Tuning a helical minibinder against an OmpH family protein

The starting design is a minibinder of 64 residues in three helices, set against a mostly helical surface of its target, an OmpH family outer membrane protein from Aeromonadales. All structures and outcomes here are computed by a structure prediction model, and none has been tested experimentally.

Starting design: SRRERAEKAIEEAEKFEEELEELQREVEESKGNFAASIKARSKLFRALIEGNFEYRFILAFASA

Target: MLKKLLLASAISMALISTPTYAADAAAAGKTEQAAKKSATNIAVVNLRLIMAELPQAKAESEAMQKEFGPRSEELQKIQQEGAKLEAELQKSQGDKATELQRKLAKLKADYDLKGQALQEDSQKRQREAEMKLGKLIQTAIDRIAKERGIELVVRGESVVFASDAVDISEEVIARASKLKPAKKENKDSKK

The predicted pose of the binder on its target:
């Protein structure tokens, strides 16, 4: 608003007055700081770098590995049993071969069912993790942009050149790493 | 050195994407053979589940 400019300009002409000078110095400092914010109106982020260093991404990865690792191991055991039965089938004839074929068919059905379920469940969980991580990063960017007067943040992959001075990726990592994950956990986890 | 670690992780994620594409092709090509299909799918599940979720996160943001 222009009201503070009137106060600052009038007092600046009276630089020999100590109380007025202190007010003019504060106004001049405010003007200089605003000009610096204007000079850094655009920032760049490298989303891949941020994701590679974000501790919440590692935490999500570890949680997902714990959640799905045992189911992946179960599928490996079924695959190994199937390979064993198939080798036995190649040496077998008559009723024994028929029995082994029936066992293999059951094993295939079990593998297909569990494999499809694991794939679907892990994909859903990954989409949930990606959304959570994306919100953390967006929140950090929004806060940094508001604090610094940044009006536009672009992805580094979309620019031909950006100096290190406009790259806020490291600050985004630092700020996002201190944020709490999304709060949707209380719907089913309360049980 | 954080930047160097991140750039290396990004390179490894891109290499992992190539590996995933190869495994997915192997799964598709093996559809007519039960043993080959299960072996190919098991390799793909291992790649997806047992240690590389971080690379998948990096790749997800690259393709958006």
């Amino acid at each position: 608003m222009l009201k503070k400019l009137l106060l600052a300009s009038a007092i600046s002409m009276a630089l020999i007055s100590t109380p007025t000078y202190a007010a003019d110095a504060a106004a001049a400092g405010k003007t200089e700081q605003a000009a610096k914010k204007s000079a850094t109106n655009i920032a760049v982020v490298n989303l891949r770098l941020i994701m590679a260093e974000l501790p919440q991404a590692k935490a999500e990865s570890e949680a997902m590995q714990k959640e799905f690792g045992p189911r992946s191991e179960e599928l490996q055991k079924i695959q190994q049993e199937g390979a064993k039965l198939e080798a036995e089938l190649q040496k077998s004839q008559g009723d024994k071969a028929t029995e082994l074929q029936r066992k293999l068919a059951k094993l295939k059905a079990d593998y297909d069912l569990k494999g499809q379920a694991l794939q679907e469940d892990s994909q859903k969980r990954q989409r949930e993790a990606e959304m959570k991580l994306g919100k953390l990063i967006q929140t950090a960017i929004d806060r940094i942009a508001k604090e610094r007067g940044i009006e536009l943040v672009v992805r580094g992959e979309s620019v031909v050149f950006a100096s290190d001075a406009v790259d806020i990726s490291e600050e985004v990592i630092a700020r996002a790493s201190k944020l709490k994950p999304a709060k949707k956990e209380n719907k089913d986890s309360k049980k | 050195s954080r930047r160097e670690r991140a750039e290396k992780a990004i390179e490894e994620a891109e290499k992992f994407e190539e590996e995933l594409e190869e495994l997915q092709r192997e799964v598709e090509e093996s559809k007519g053979n039960f043993a080959a299909s299960i072996k190919a799918r098991s390799k793909l599940f291992r790649a997806l589940i047992e240690g590389n979720f971080e690379y998948r996160f990096i790749l997800a943001f690259a393709s958006a």

The binder's first helix forms salt bridges with target Arg48, Glu53 and Glu170. Its second lies along target Gln76, Gln79 and Tyr111, and its third rests hydrophobic side chains on target Met51 and Met64. Every mutation below is in the binder, and each mutant is built from, and compared with, the best design so far.

1. Q: Binder Ile38, in the second helix, contacts target Gln79 and Tyr111, while binder Arg56, in the third, hydrogen-bonds to target Gln126. What do Ile38→Leu and Arg56→Pro do together? A: The mutant underperforms in silico and is dropped. It cannot be placed reliably on the target. Proline probably disrupts the third helix, though the two effects are not separated.

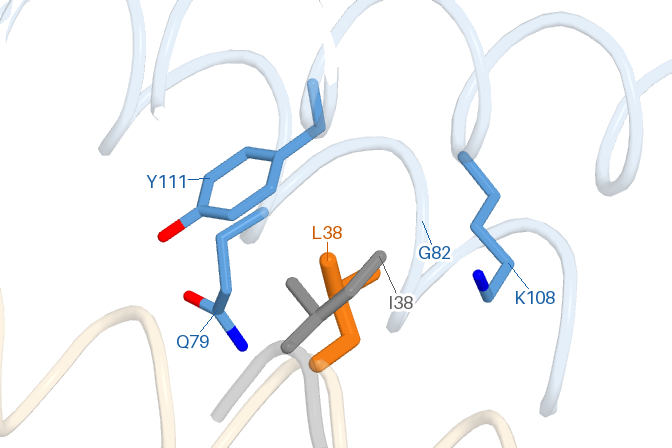
Ile38→Leu near target Gln79 and Tyr111, with the old side chain gray, the new one orange and target residues blue. In every panel, a dashed line is a polar contact in that particular model; the text counts only contacts that most of the models share.

2. Q: Phe57, on the binder's third helix, nestles among target residues including Met51, Met64, Ala129 and Leu133. How does Phe57→Val fare? A: It is computed to be strongly unfavorable, and the pose becomes uncertain. Valine is likely too short to fill this largely hydrophobic pocket.

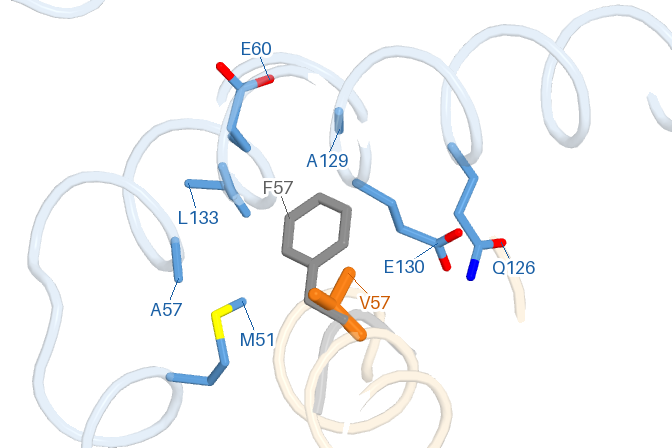
Phe57→Val among target Met51, Ala129 and Leu133.

3. Q: Binder Arg5 pairs with target Glu53, binder Phe34 leans on target Leu104 and Lys108, and binder loop residue Glu50 hydrogen-bonds to target Gln76. What follows from Arg5→Glu, Phe34→Ile and Glu50→His? A: The combination underperforms badly in silico. No dependable pose emerges. Charge repulsion from target Glu53 is a plausible cause, but any of the three could contribute.

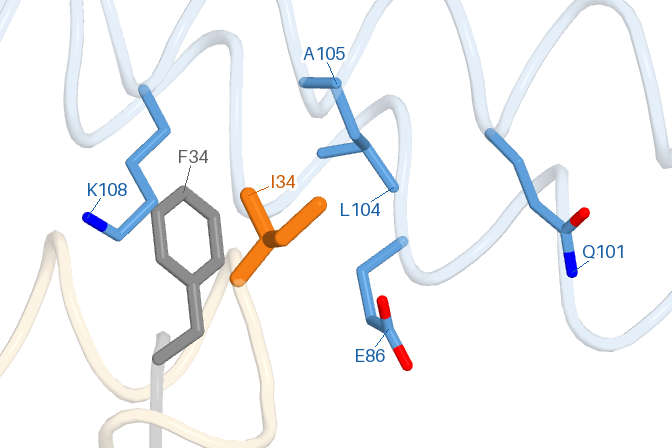
Phe34→Ile beside target Leu104 and Lys108.

4. Q: Ile58, in the binder's third helix, fits against target Arg48, Met51 and Ala52. What is the effect of Ile58→Trp? A: The mutation is computed to be highly unfavorable. The binder's placement is unresolved, perhaps because the bulky indole cannot fit where isoleucine does.

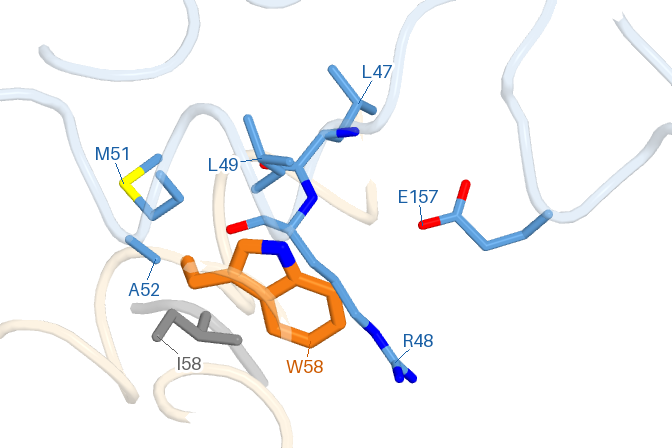
Ile58→Trp overlaid on the earlier design's pose, near target Arg48, Met51 and Ala52.

5. Q: Ile49 ends the binder's second helix, touching target Phe68 and Ser72. How does Ile49→Phe compare? A: It outperforms the starting design by a wide margin in silico and is carried forward. The new residue stays against target Ser72, reaches Leu118 and Ser122, and forms a backbone hydrogen bond with Gln65. Its longer, flat side chain probably bridges the target's helices better.

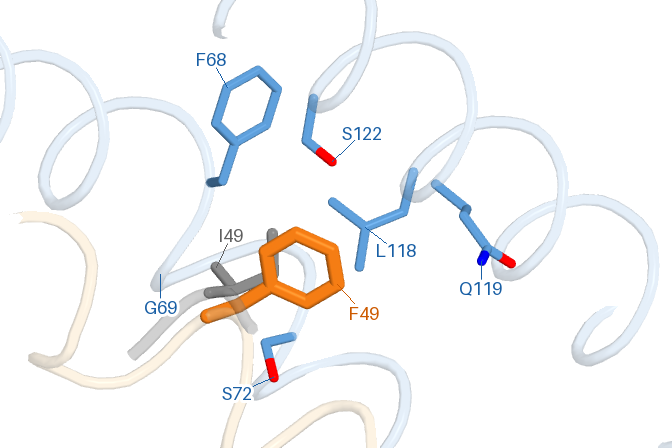
Ile49→Phe amid target Phe68, Ser72, Leu118 and Ser122.

6. Q: On the binder's third helix, Phe53 covers target Ser61, Met64, Gln65 and Phe68, and binder Ile58 meets target Arg48, Met51 and Ala52. What about Phe53→Ala with Ile58→Tyr? A: The pair is computed to be unfavorable. Alanine retains only target Ser61 and Gln65, while tyrosine hydrogen-bonds to target Arg48 but leaves Met51 and Ala52. Lost hydrophobic packing at either site could be responsible.

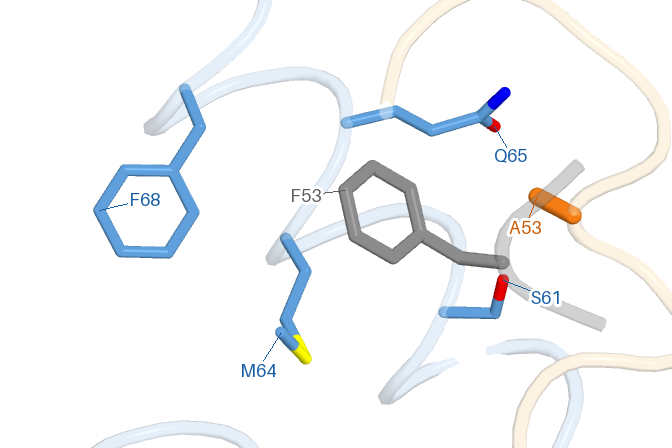
Phe53→Ala facing target Ser61, Met64, Gln65 and Phe68.

7. Q: Ile10, in the binder's first helix, rests on target Arg48 and Leu49. What does Ile10→Arg do? A: In silico, it underperforms severely. The new arginine lies close to target Arg48, and binder Arg2 loses its salt bridge to target Glu170. Repulsion between like charges probably unsettles this helix.

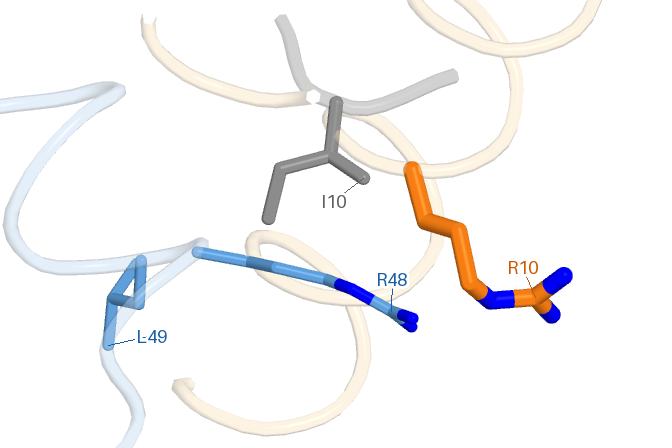
Ile10→Arg next to target Arg48 and Leu49.

8. Q: Binder loop residue Asn52 grazes target Gln65, and binder Ala62 brushes target Arg48 and Arg155. How do Asn52→His and Ala62→Gln fare? A: The computed result is about level, so neither is kept. Histidine finds no lasting partner, while glutamine hydrogen-bonds to target Arg48. A bond at the rim may only replace one made with water.

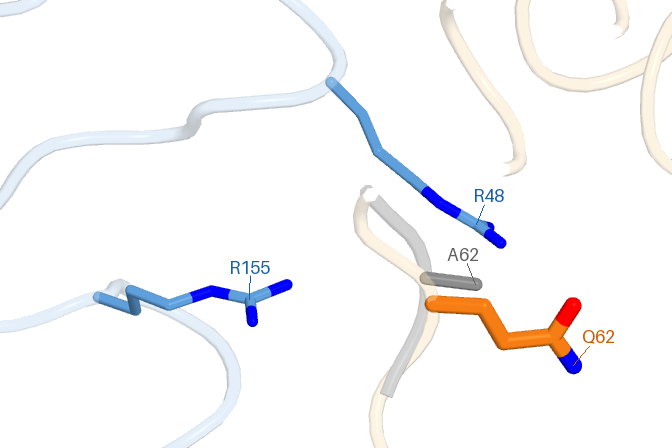
Ala62→Gln near target Arg48 and Arg155.

9. Q: Binder Ala35 skims target Glu86, binder Phe45 sits on target Leu75, Tyr111 and Gly115, and binder Arg56 hydrogen-bonds to target Gln126. What comes of Ala35→Asn, Phe45→Leu and Arg56→Leu? A: This mutant underperforms in silico. Asparagine now meets target Glu86, but binder Leu45 makes only faint contact, and binder Leu56 touches target Gln126 without the hydrogen bond. Losing the ring or that bond may explain the decline.

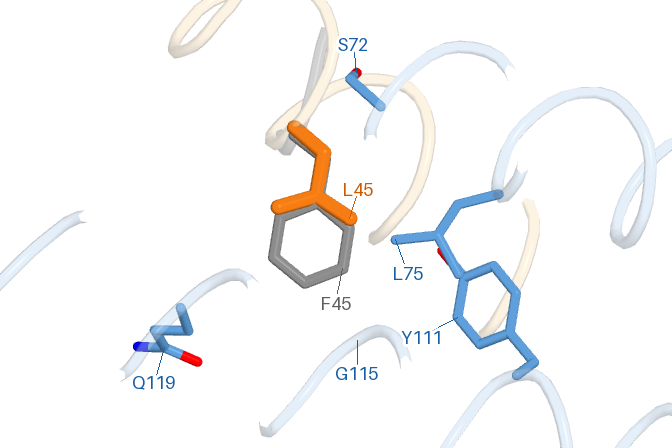
Phe45→Leu beside target Leu75, Tyr111 and Gly115.

10. Q: Arg41, in the binder's second helix, lies on target Tyr111 and forms a salt bridge with target Asp112. What happens with Arg41→Asn? A: The mutation is computed to be roughly neutral and is not adopted. Asparagine keeps the tyrosine contact without the salt bridge, suggesting that this charge pair adds little.

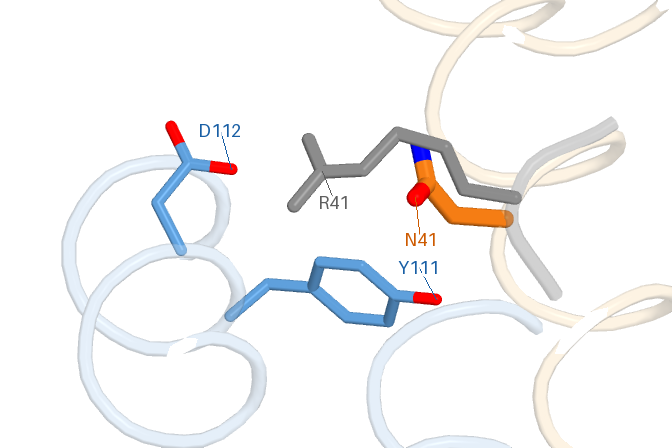
Arg41→Asn by target Tyr111 and Asp112.

11. Q: Binder Phe57 still occupies the pocket lined by target Met51, Met64, Ala129 and Leu133. How does Phe57→Ala compare? A: It underperforms heavily in silico. Alanine reaches only target Met51. As with valine, a small side chain seems to leave the pocket unfilled.

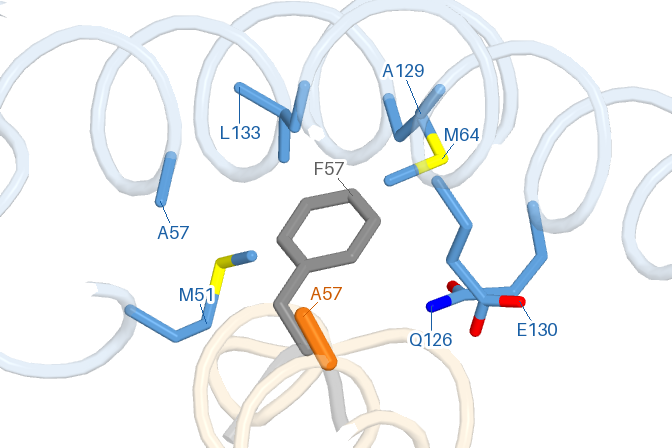
Phe57→Ala among target Met51, Met64, Ala129 and Leu133.

12. Q: Binder Glu14 forms a salt bridge with target Arg48, and binder Ser42 hydrogen-bonds to target Gln76 and Tyr111 while touching Gln79. What do Glu14→Trp and Ser42→Tyr bring? A: Together they are computed to be very unfavorable. Tryptophan hardly reaches target Arg48, and tyrosine engages both glutamines but loses the side-chain hydrogen bond to target Tyr111. The missing charge pair, the added bulk, or both may be at fault.

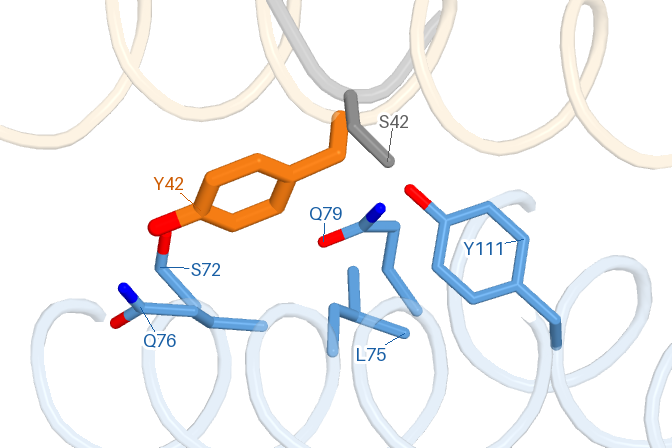
Ser42→Tyr near target Gln76, Gln79 and Tyr111.

13. Q: Binder Ile38 and Ser42, a helical turn apart, both contact target Gln79 and Tyr111. What is the result of Ile38→Met with Ser42→Thr? A: The mutant outperforms the best design so far in silico, and both mutations are kept. Methionine holds the same partners and adds a backbone hydrogen bond with target Tyr111. Threonine preserves the hydrogen bonds to that tyrosine and presses against target Gln76. A snugger fit is a likely reason, though neither mutation can be credited alone.

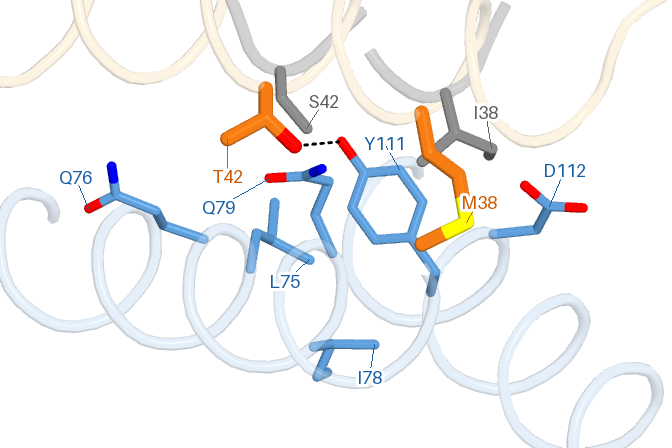
Ser42→Thr and Ile38→Met against target Gln76, Ile78, Gln79 and Tyr111.

14. Q: Glu54, in the binder's third helix, has a backbone hydrogen bond with target Ser61, and the binder's terminal Ala64 just reaches target Arg155. What about Glu54→Gln with Ala64→Gln? A: Performance in silico is essentially unchanged, and the pair is set aside. Binder Gln54 adds hydrogen bonds to the backbone of target Met51 and Ala52 and touches target Lys58, while binder Gln64 remains peripheral. The added contacts do not explain the flat result.

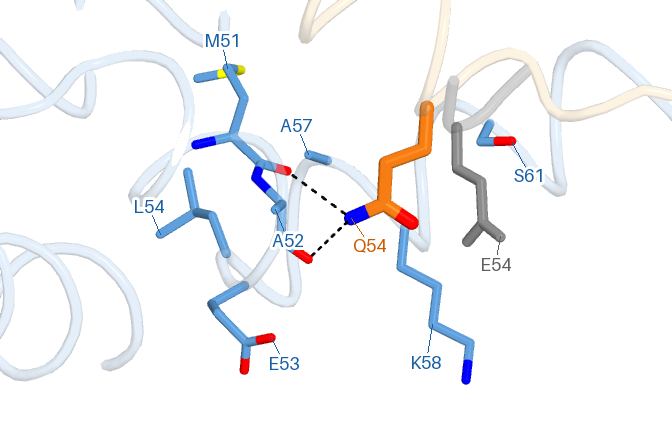
Glu54→Gln near target Met51, Ala52, Lys58 and Ser61.

15. Q: Starting again from binder Glu54 and its backbone bond to target Ser61, what does Glu54→Gln do alone? A: It too is computed to be about neutral and is not retained. The same new bonds form, while binder Phe57 loses touch with target Met51. Gains and losses may cancel, and it seems unlikely that Ala64→Gln masks a benefit in the previous mutant.

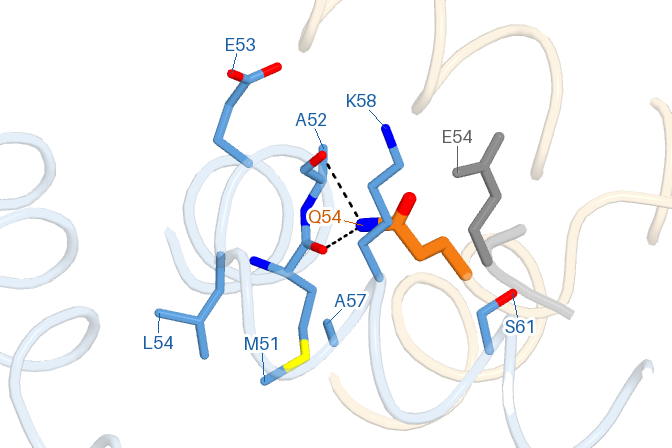
Glu54→Gln with target Met51, Ala52, Lys58 and Ser61 around it.

16. Q: Binder Phe45 contacts target Leu75, Gly115 and Leu118; binder Phe49 contacts target Phe68, Ser72, Leu118 and Ser122; and binder Ala62 meets target Arg48. How do Phe45→Tyr, Phe49→His and Ala62→Gly fare? A: The trio is computed to be favorable and is kept. Tyrosine lies on target Leu75, Tyr111 and Gly115. Histidine stays against target Phe68, Leu118 and Ser122 and hydrogen-bonds to that serine, while glycine makes only glancing contact. Rings that keep their packing while adding polarity may suit this mixed surface, but the individual contributions are unknown.

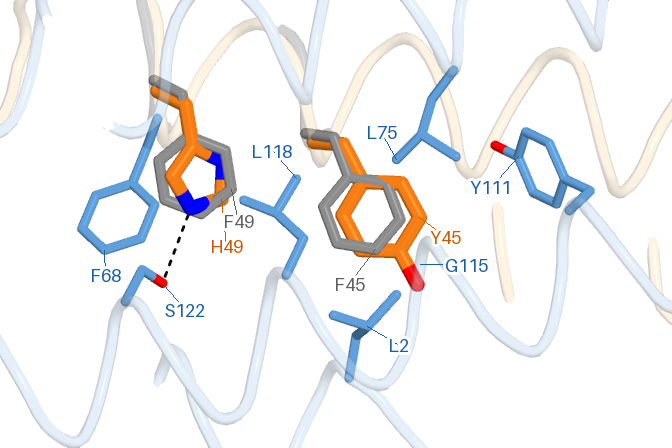
Phe49→His and Phe45→Tyr among target Phe68, Leu75, Tyr111, Leu118 and Ser122.

The best design overall is mutant 16, which carries Ile38→Met, Ser42→Thr, Phe45→Tyr, Ile49→His (by way of phenylalanine) and Ala62→Gly. It far outperforms the start in silico, and its interface is predicted with confidence.

Final design: SRRERAEKAIEEAEKFEEELEELQREVEESKGNFAASMKARTKLYRALHEGNFEYRFILAFGSA

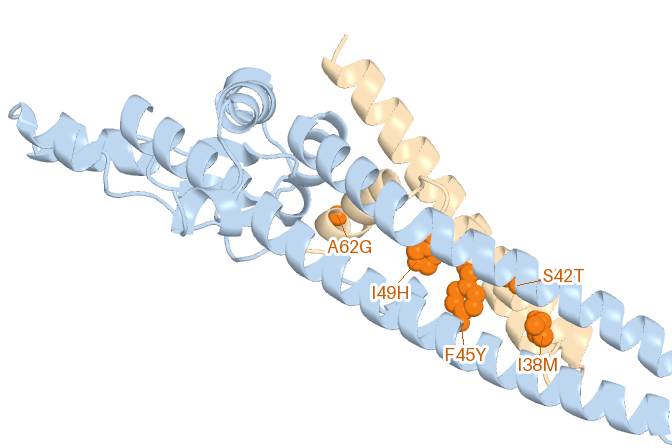
The whole final complex, with the target pale blue, the binder pale orange and side chains that differ from the start as orange spheres.

Against this target, the predictions favor an interface carried by rings on the binder's second and third helices. The clearest cases are binder Phe57, filling the pocket around target Met51 and Leu133, and a ring at binder position 49 that reaches target Leu118 and Ser122. Combined mutations suggest, less firmly, that the binder should have aromatic residues at 45 and 53, methionine at 38 and a small hydroxyl-bearing side chain at 42. Around target Arg48, the predictions favor keeping binder Ile10 and Ile58, and possibly the opposite charge of Glu14.

They disfavor small side chains at binder position 57, positive charge at 10, bulky rings at 58 and, probably, proline within the third helix. The salt bridge from binder position 41 appears dispensable, and extra hydrogen bonds from positions 54 and 62 bring no evident computed gain.